# Designing a nanobody against the ribonuclease P protein

The target is the ribonuclease P protein component of Clostridium novyi.

Target sequence: MKKNERIRKNIEFRRVYRRGKSYSNSLLVLYVFKNNNNVDTSRVGISVSKKVGNSVVRSRVKRLISESYRLNCSNIKEKYDLVFVARNKSKDKTYKEIEGSVTNLLKRAGLYN

Starting nanobody, numbered sequentially along the chain: EVQLQASGGGLVQPGGSLRLSCAASGITVSDYLMSWYRQAPGKQREVVATIYPNGVTSYQDSVEGRFTISRDMAKNTVYLQMNSLKPEDTAVYFCNAEGLFDQDEDYWGQGTQVTVSS

Co-folded model of the target and the binder:
Amino acid sequence: MKKNERIRKNIEFRRVYRRGKSYSNSLLVLYVFKNNNNVDTSRVGISVSKKVGNSVVRSRVKRLISESYRLNCSNIKEKYDLVFVARNKSKDKTYKEIEGSVTNLLKRAGLYN
Amino acid sequence: EVQLQASGGGLVQPGGSLRLSCAASGITVSDYLMSWYRQAPGKQREVVATIYPNGVTSYQDSVEGRFTISRDMAKNTVYLQMNSLKPEDTAVYFCNAEGLFDQDEDYWGQGTQVTVSS
Repeated sequence: MKKNERIRKNIEFRRVYRRGKSYSNSLLVLYVFKNNNNVDTSRVGISVSKKVGNSVVRSRVKRLISESYRLNCSNIKEKYDLVFVARNKSKDKTYKEIEGSVTNLLKRAGLYN
Repeated sequence: EVQLQASGGGLVQPGGSLRLSCAASGITVSDYLMSWYRQAPGKQREVVATIYPNGVTSYQDSVEGRFTISRDMAKNTVYLQMNSLKPEDTAVYFCNAEGLFDQDEDYWGQGTQVTVSS
């Protein structure tokens, strides 16, 4: 994911889940916040809690969410900040299962053009 | 300073109920992943229940349907209602607050003992 497509500051990350709308399924929670300061893009943060697993498991889950978004974001509306939070059940899932969860939430949030 | 004060443990018969409380100061509970963990003697600490900032909950399979995590925003307190208790639920229970941002915000309360025996 490109640098300008990541949420890099704690306060900006917190703003998304404090003030944004949320959507969830069995694997993920998605928070969505409109950010008109984003120029021609939307930004993504990914949170994988220690309760999901050890560092190897968490890195894998984070990578699967990141890759799912990257490969499925070409038609996503601009000027949003998005935060994905992994739920416990995500620890054992395949790429296809994570991808389905990501795209499901993006659709439910009305983020596809 | 962040403090998590856990209370409500005790001795209870199988089938009984207990409610644990975790009063937080120095943080707002809705900004964090709030969890209850437990640790039985000789075992690793394990997550039992989690409540997310948006109010969604998750449970370990062995407690789902019997335990309920909740919070009271006015009291800045997280609860674990434990029903239909089994001897296998005997453990020290810990309250945990974990930040969502990729930083080392990880706060723990002192444990409260839950003992389920005849």

All structures and binding outcomes here are computed predictions, not measurements.

## Step 1

What happens when the nanobody receives Ser35Tyr in CDR1 and Leu100Ile in CDR3?

Prediction: The pair is expected to reduce affinity, so the starting design remains the current lead. Like leucine, Ile100 rests against target Tyr17 and hydrogen-bonds through its backbone to target Ser47. Tyr35 switches its hydrogen bond from target Lys51 to Ser49, and salt bridges to target Lys50 and Lys51 disappear, perhaps disturbed by the bulky ring.

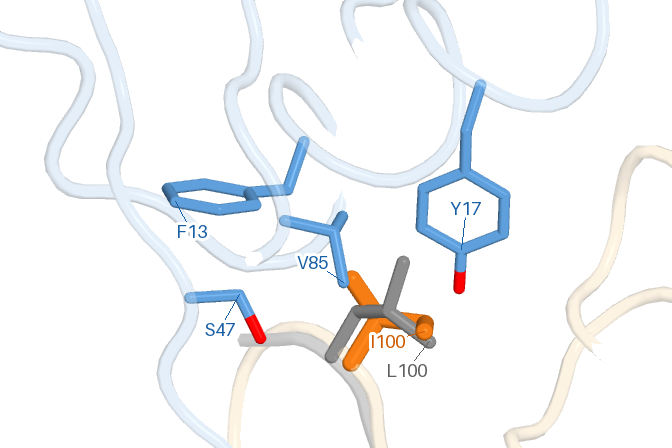
Leu100Ile near target Tyr17 and Ser47, with the old side chain gray, the new one orange and target residues blue. These views use one predicted model apiece and draw its polar contacts as dashes; a bond that most other predictions lack is treated as absent in the text.

## Step 2

How do Asp31Glu in CDR1 and Tyr52Leu in CDR2 fare?

Prediction: Binding is expected to stay about the same, and neither is kept. The longer Glu31 forms salt bridges with target Arg14 as well as Arg18. Leu52 stays against target Val85 but trades Arg87 for Val29. These changes may be individually neutral or may offset each other.

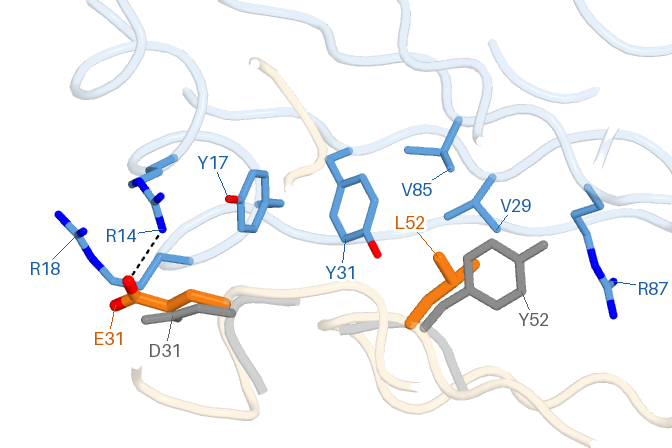
Tyr52Leu and Asp31Glu with target Arg14, Arg18, Val29, Val85 and Arg87.

## Step 3

What follows from Ser35Asp with the CDR2 replacements Tyr52Asp and Val56Gly?

Prediction: A large predicted loss, with no reliable binding pose. Binder Tyr52 lay against target Val85 and Arg87, and a carboxylate may suit the nonpolar valine poorly, though the three effects cannot be separated.

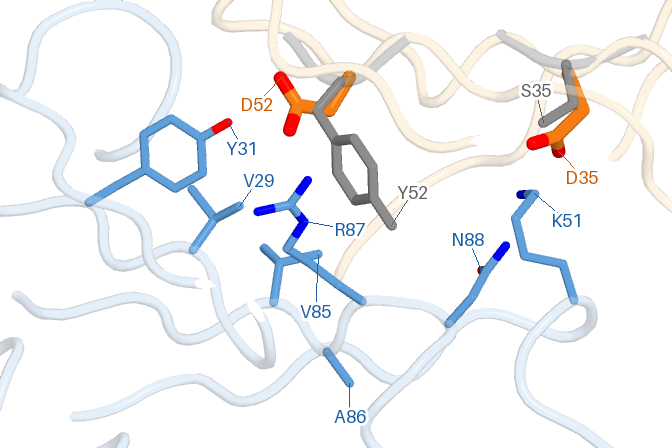
Tyr52Asp and Ser35Asp laid onto the earlier pose, near target Lys51, Val85 and Arg87.

## Step 4

What about Asp31Gln, Asn54Trp and Phe101Leu, one in each CDR?

Prediction: They are predicted to weaken binding greatly, and the nanobody cannot be placed with confidence. Glutamine lacks the charge that paired with target Arg18. Tryptophan may crowd target Ser22 and Tyr31, while leucine offers target Phe13 no aromatic ring.

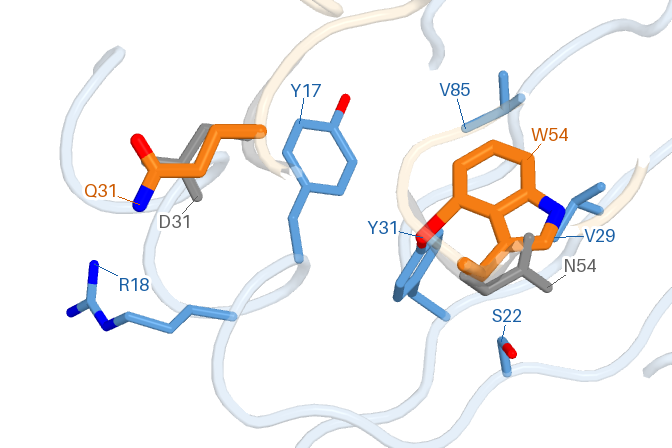
Asn54Trp and Asp31Gln with target Tyr17, Arg18, Ser22 and Tyr31.

## Step 5

Does Tyr52Phe, joined by Asn96Ile and Phe101Ile in CDR3, help or hurt?

Prediction: The set is expected to hurt badly. The pose shifts, and Phe52, lacking the hydroxyl, leaves target Val85 and Arg87 for Ser22, Val29 and Tyr31. Ile101 moves from target Arg8 and Lys9 toward Arg14 and Tyr17, and Ile96 finds no lasting partner. The new packing apparently cannot replace the old.

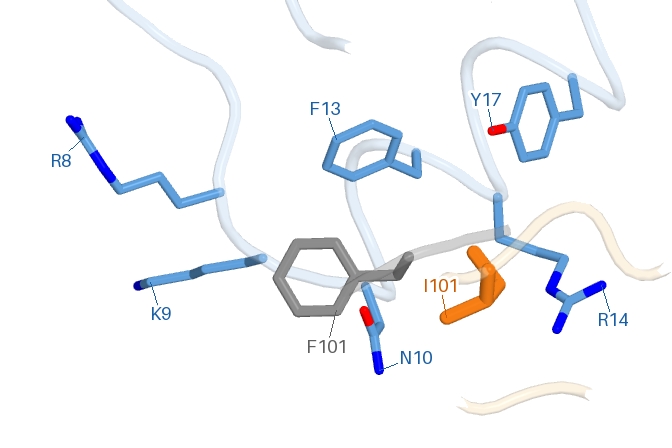
Phe101Ile among target Arg8, Lys9, Asn10, Phe13, Arg14 and Tyr17.

## Step 6

How does the design respond to Ser35Gly, Asn96Arg and Leu100Tyr?

Prediction: It is far inferior by the score, and its pose is uncertain. Glycine removes the hydroxyl that bonded to target Lys51, and arginine may repel that same lysine. Tyrosine could also be too large for leucine's place beside target Tyr17.

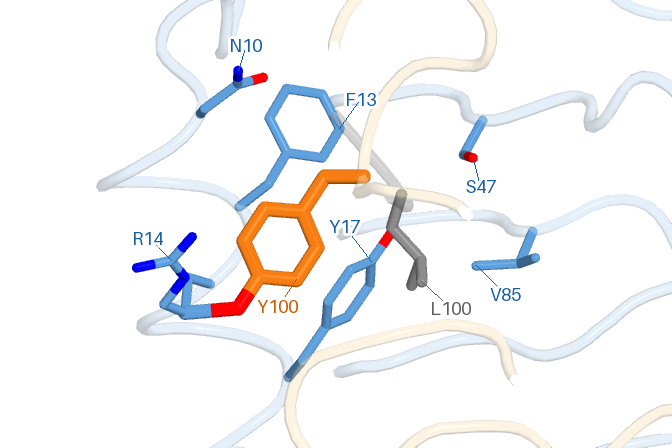
Leu100Tyr with target Phe13, Tyr17 and Ser47.

## Step 7

What comes of Tyr52Met alongside Phe101His and Asp106Phe in CDR3?

Prediction: Affinity is expected to fall sharply. Phe106 touches target Lys50 but cannot reproduce aspartate's salt bridge. Met52 meets target Val29 instead of Val85 and Arg87. His101 gains hydrogen bonds to target Asn10 and Ser47, seemingly too little compensation.

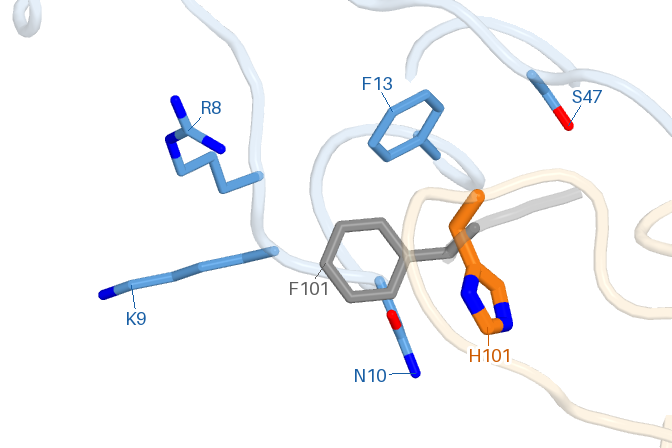
Phe101His near target Asn10, Phe13 and Ser47.

## Step 8

What if Ser35Asp and Tyr52Asp come with Asn54Leu in CDR2?

Prediction: Binding is predicted to weaken severely, and no dependable pose emerges. Leucine cannot make binder Asn54's side-chain hydrogen bond to target Ser22. The aspartates shared with step 3 are also suspects, although neither is tested alone.

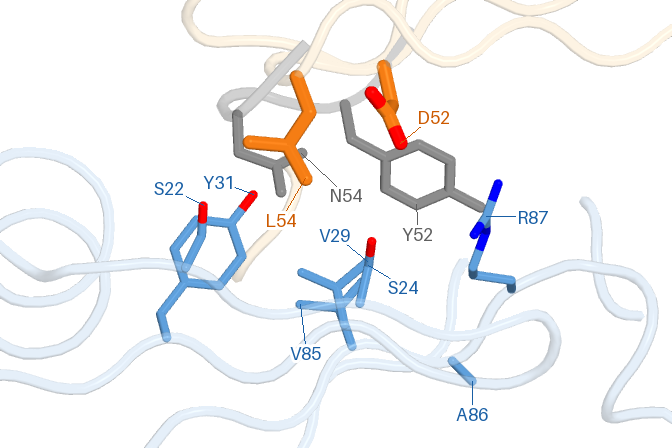
Asn54Leu and Tyr52Asp with target Ser22, Tyr31, Val85 and Arg87.

## Step 9

Where do Ser35Asp, Pro53Arg in CDR2 and Asp102Gly in CDR3 take the design?

Prediction: To a large predicted loss. Asp35 forms a salt bridge with target Lys51, and Arg53 hydrogen-bonds to the target backbone at Tyr17 and Arg18, where proline simply leaned on Tyr17. However, binder Asn54 loses its hold on target Tyr31. Proline's rigidity may matter more than the added polar contacts.

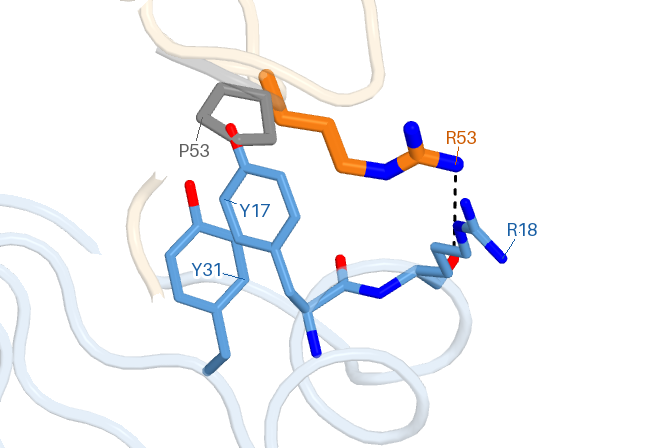
Pro53Arg beside target Tyr17, Arg18 and Tyr31.

## Step 10

What is the effect of Leu33Thr and Ser35Pro in CDR1, plus Tyr52His?

Prediction: This variant is inferior by the score. It adopts a different pose, with Thr33 and His52 only grazing target Tyr31. Pro35 loses serine's hydrogen bond to target Lys51 and may distort the nanobody's backbone.

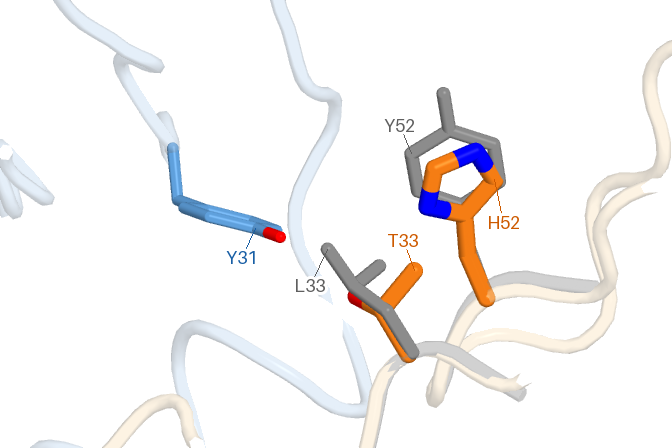
Tyr52His and Leu33Thr near target Tyr31, with the old binder laid onto the new pose.

## Step 11

How do Ser58Asp in CDR2 and Glu98Asn and Leu100Ile in CDR3 compare with the current lead?

Prediction: They are expected to enhance affinity, and this design becomes the current lead. Asp58 turns a hydrogen bond with target Arg87 into a salt bridge and also bonds to the backbone of target Asn88. Ile100 adds packing against target Phe13. These gains plausibly outweigh losing binder Glu98's bonds to target Ser49, Lys50 and Lys51, a stretch that Asn98 hardly reaches.

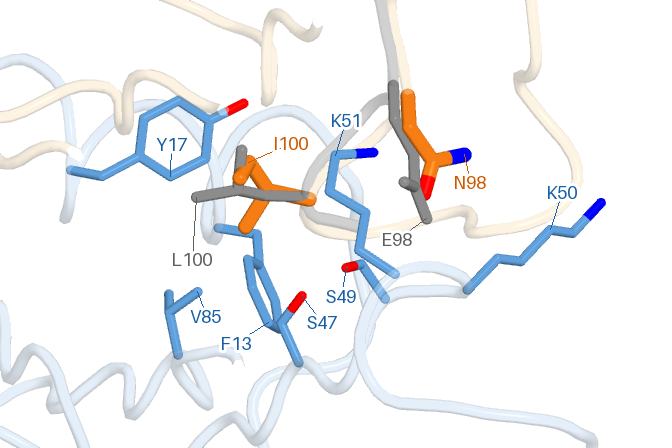
Leu100Ile and Glu98Asn with target Phe13, Tyr17, Ser49, Lys50 and Lys51.

## Step 12

What do Tyr52Gly, Val56Ile and Ile100Thr do to this design?

Prediction: They are expected to reduce affinity greatly. Gly52 has no side chain to cover target Val85 and Arg87. Thr100 gains hydrogen bonding to target Tyr17 but loses Phe13, while Ile56 touches target Arg87 as valine did. Lost nonpolar packing is a likely cause.

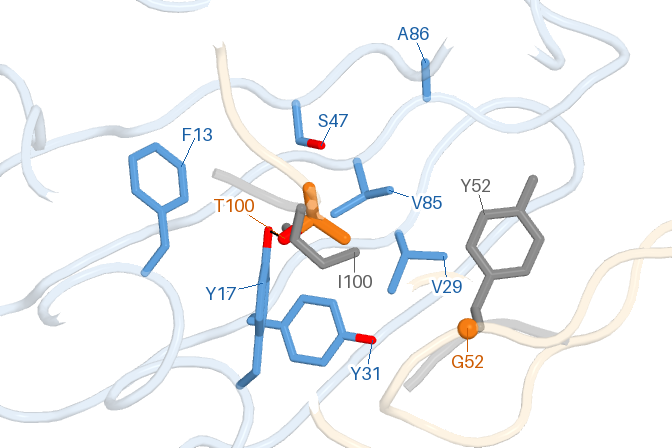
Ile100Thr and Tyr52Gly with target Phe13, Tyr17 and Val85.

## Step 13

What results from Asn54Gly in CDR2 with Gly99Ala and Gln103Pro in CDR3?

Prediction: A predicted gain, and all three join the current lead. Gly54 gives up contact with target Ser22 and Tyr31, but binder Pro53 now engages that tyrosine and binder Tyr52 reaches target Val29. Pro103 sits against target Val48, whereas glutamine touched Ser49. Ala99 has no stable target contact, though it may help Pro103 stiffen the loop.

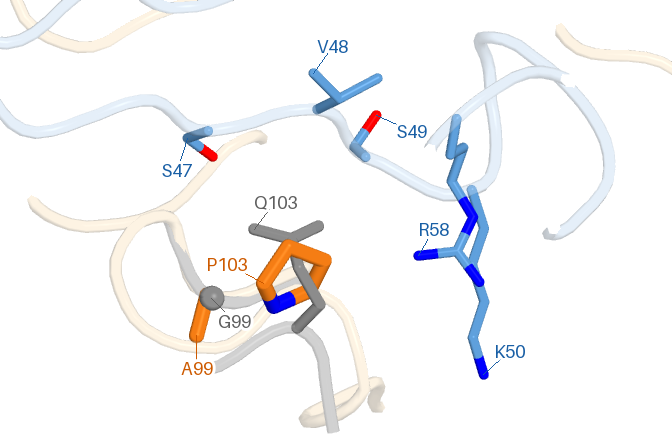
Gln103Pro and Gly99Ala near target Ser47, Val48 and Ser49.

## Step 14

How do Thr50Ala and Asp58Met in CDR2 perform with Asn98Arg?

Prediction: The combination is far inferior by the score and has no trustworthy pose. Methionine cannot keep the salt bridge to target Arg87, and alanine offers target Lys51 less surface than threonine. Arg98 may also be repelled by target Lys50.

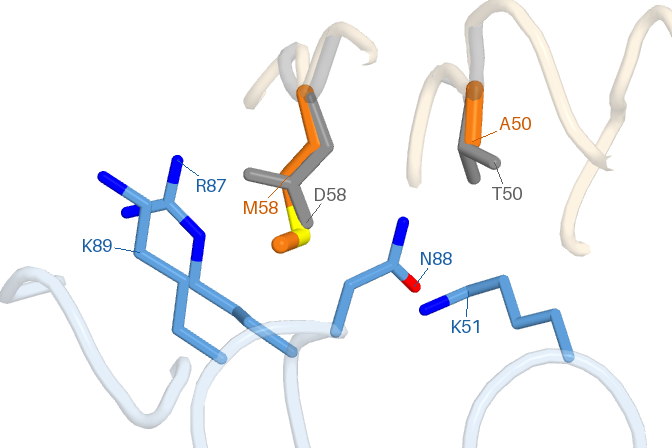
Asp58Met and Thr50Ala laid onto the earlier pose, near target Lys51 and Arg87.

## Step 15

What about Thr50Ile, Pro53Leu and Val56Ile, all in CDR2?

Prediction: Binding is predicted to weaken greatly. Each keeps its target partners: Lys51 for Ile50, Tyr17 and Tyr31 for Leu53, and Val29 for Ile56, which adds Ser24. Other contacts come and go, without clearly explaining so large a loss.

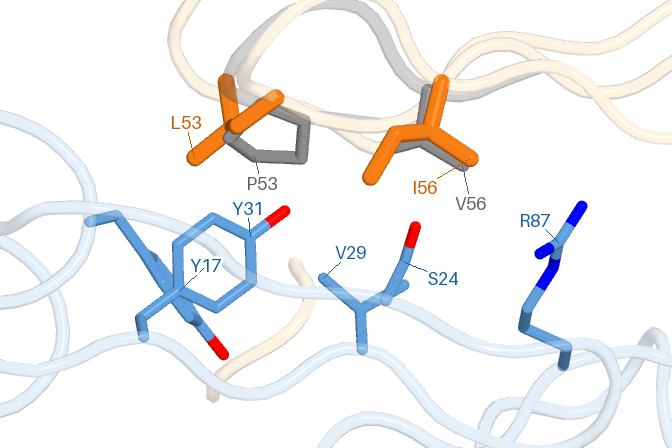
Pro53Leu and Val56Ile with target Tyr17, Ser24, Val29 and Tyr31.

## Step 16

What happens with Asp102Asn and Glu105Leu in CDR3?

Prediction: The pair is predicted to strengthen binding and enters the current lead. Neither position steadily touches the target, before or after. Nearby, binder Asp104 gains a salt bridge with target Arg58 and binder Phe101 reaches target Arg14, although some packing elsewhere is lost. Removing two negative charges may let this acidic loop settle differently.

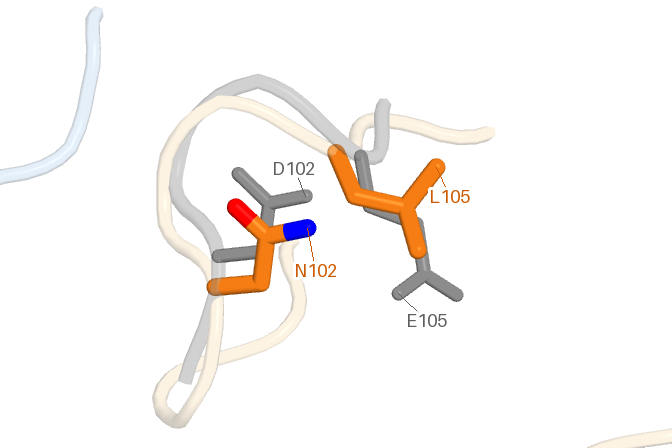
Asp102Asn and Glu105Leu, with no target residue close enough to draw.

## Step 17

Do Leu33Phe and Asp106Asn help or hurt?

Prediction: They are expected to hurt. Phe33 leaves target Lys51 for Ser47, Ser49 and Val85. Neutral Asn106 touches target Lys50 without a salt bridge, and binder Asp104 loses its bridge to target Arg58. The lost charge pairing probably outweighs the ring's new packing.

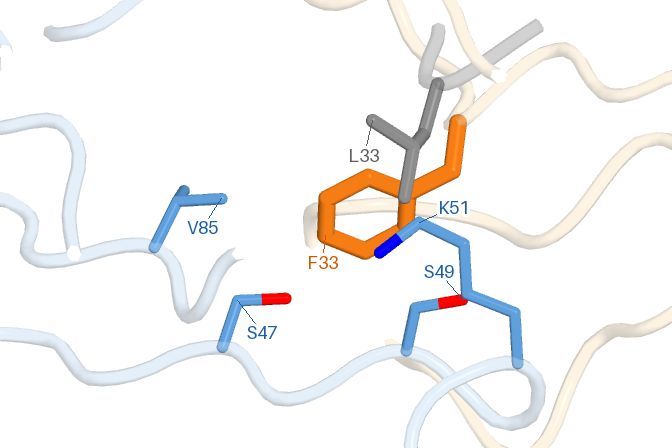
Leu33Phe with target Ser47, Ser49, Lys51 and Val85.

## Step 18

How does CDR3 respond to Ile100Gln, Asp104Tyr and Asp106Glu?

Prediction: The predicted loss is large, so the current lead stands. Glu106 preserves the salt bridge with target Lys50, but Tyr104 exchanges the bridge to target Arg58 for a hydrogen bond. Gln100 still meets target Tyr17 and adds Val85, surroundings that may suit its polar amide poorly.

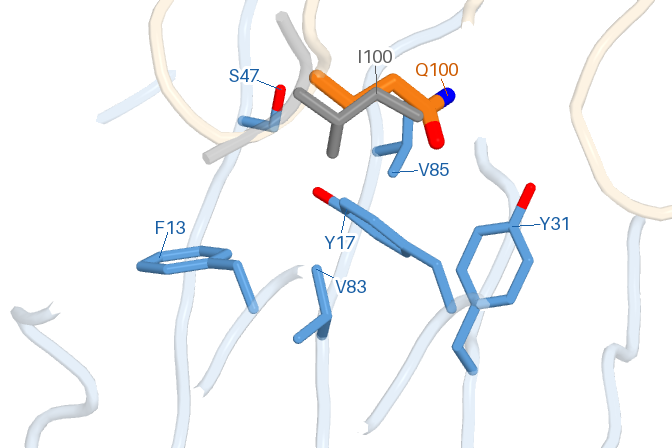
Ile100Gln near target Phe13, Tyr17, Ser47 and Val85.

## The resulting design and what the target wants

The best design comes from step 16 and is far superior to the start by the score, with a confidently modelled interface. It carries Asn54Gly, Ser58Asp, Glu98Asn, Gly99Ala, Leu100Ile, Asp102Asn, Gln103Pro and Glu105Leu.

Final sequence: EVQLQASGGGLVQPGGSLRLSCAASGITVSDYLMSWYRQAPGKQREVVATIYPGGVTDYQDSVEGRFTISRDMAKNTVYLQMNSLKPEDTAVYFCNANAIFNPDLDYWGQGTQVTVSS

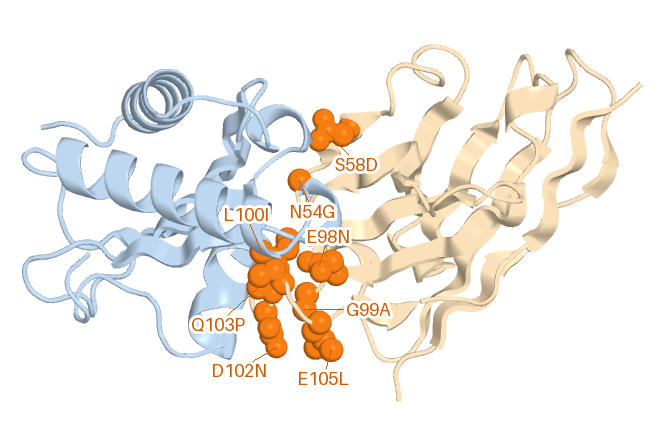
The final complex, with the target pale blue, the binder pale orange and side chains that differ from the start as orange spheres.

Because replacements always come in groups, lessons about single positions are inferences. The predictions favor acidic side chains facing the target's basic ones: binder Asp31 at Arg14 and Arg18, Asp58 at Arg87, Asp104 at Arg58, and Asp106 at Lys50. Placement seems to matter more than total charge, since the binder sheds acids at 98, 102 and 105 in steps with predicted gains.

They also favor aromatic and nonpolar packing: binder Tyr52 against target Val29 and Val85, Pro53 against Tyr17 and Tyr31, Ile100 against Tyr17, Phe101 against Phe13, and Pro103 against Val48. Of the alternatives at binder position 52, only leucine appears without a predicted loss.

The predictions argue against replacing binder Ser35, Thr50, Pro53 or Phe101, putting polar or much larger side chains at position 100, adding arginine near target Lys50 and Lys51, and neutralizing the salt-bridging aspartates.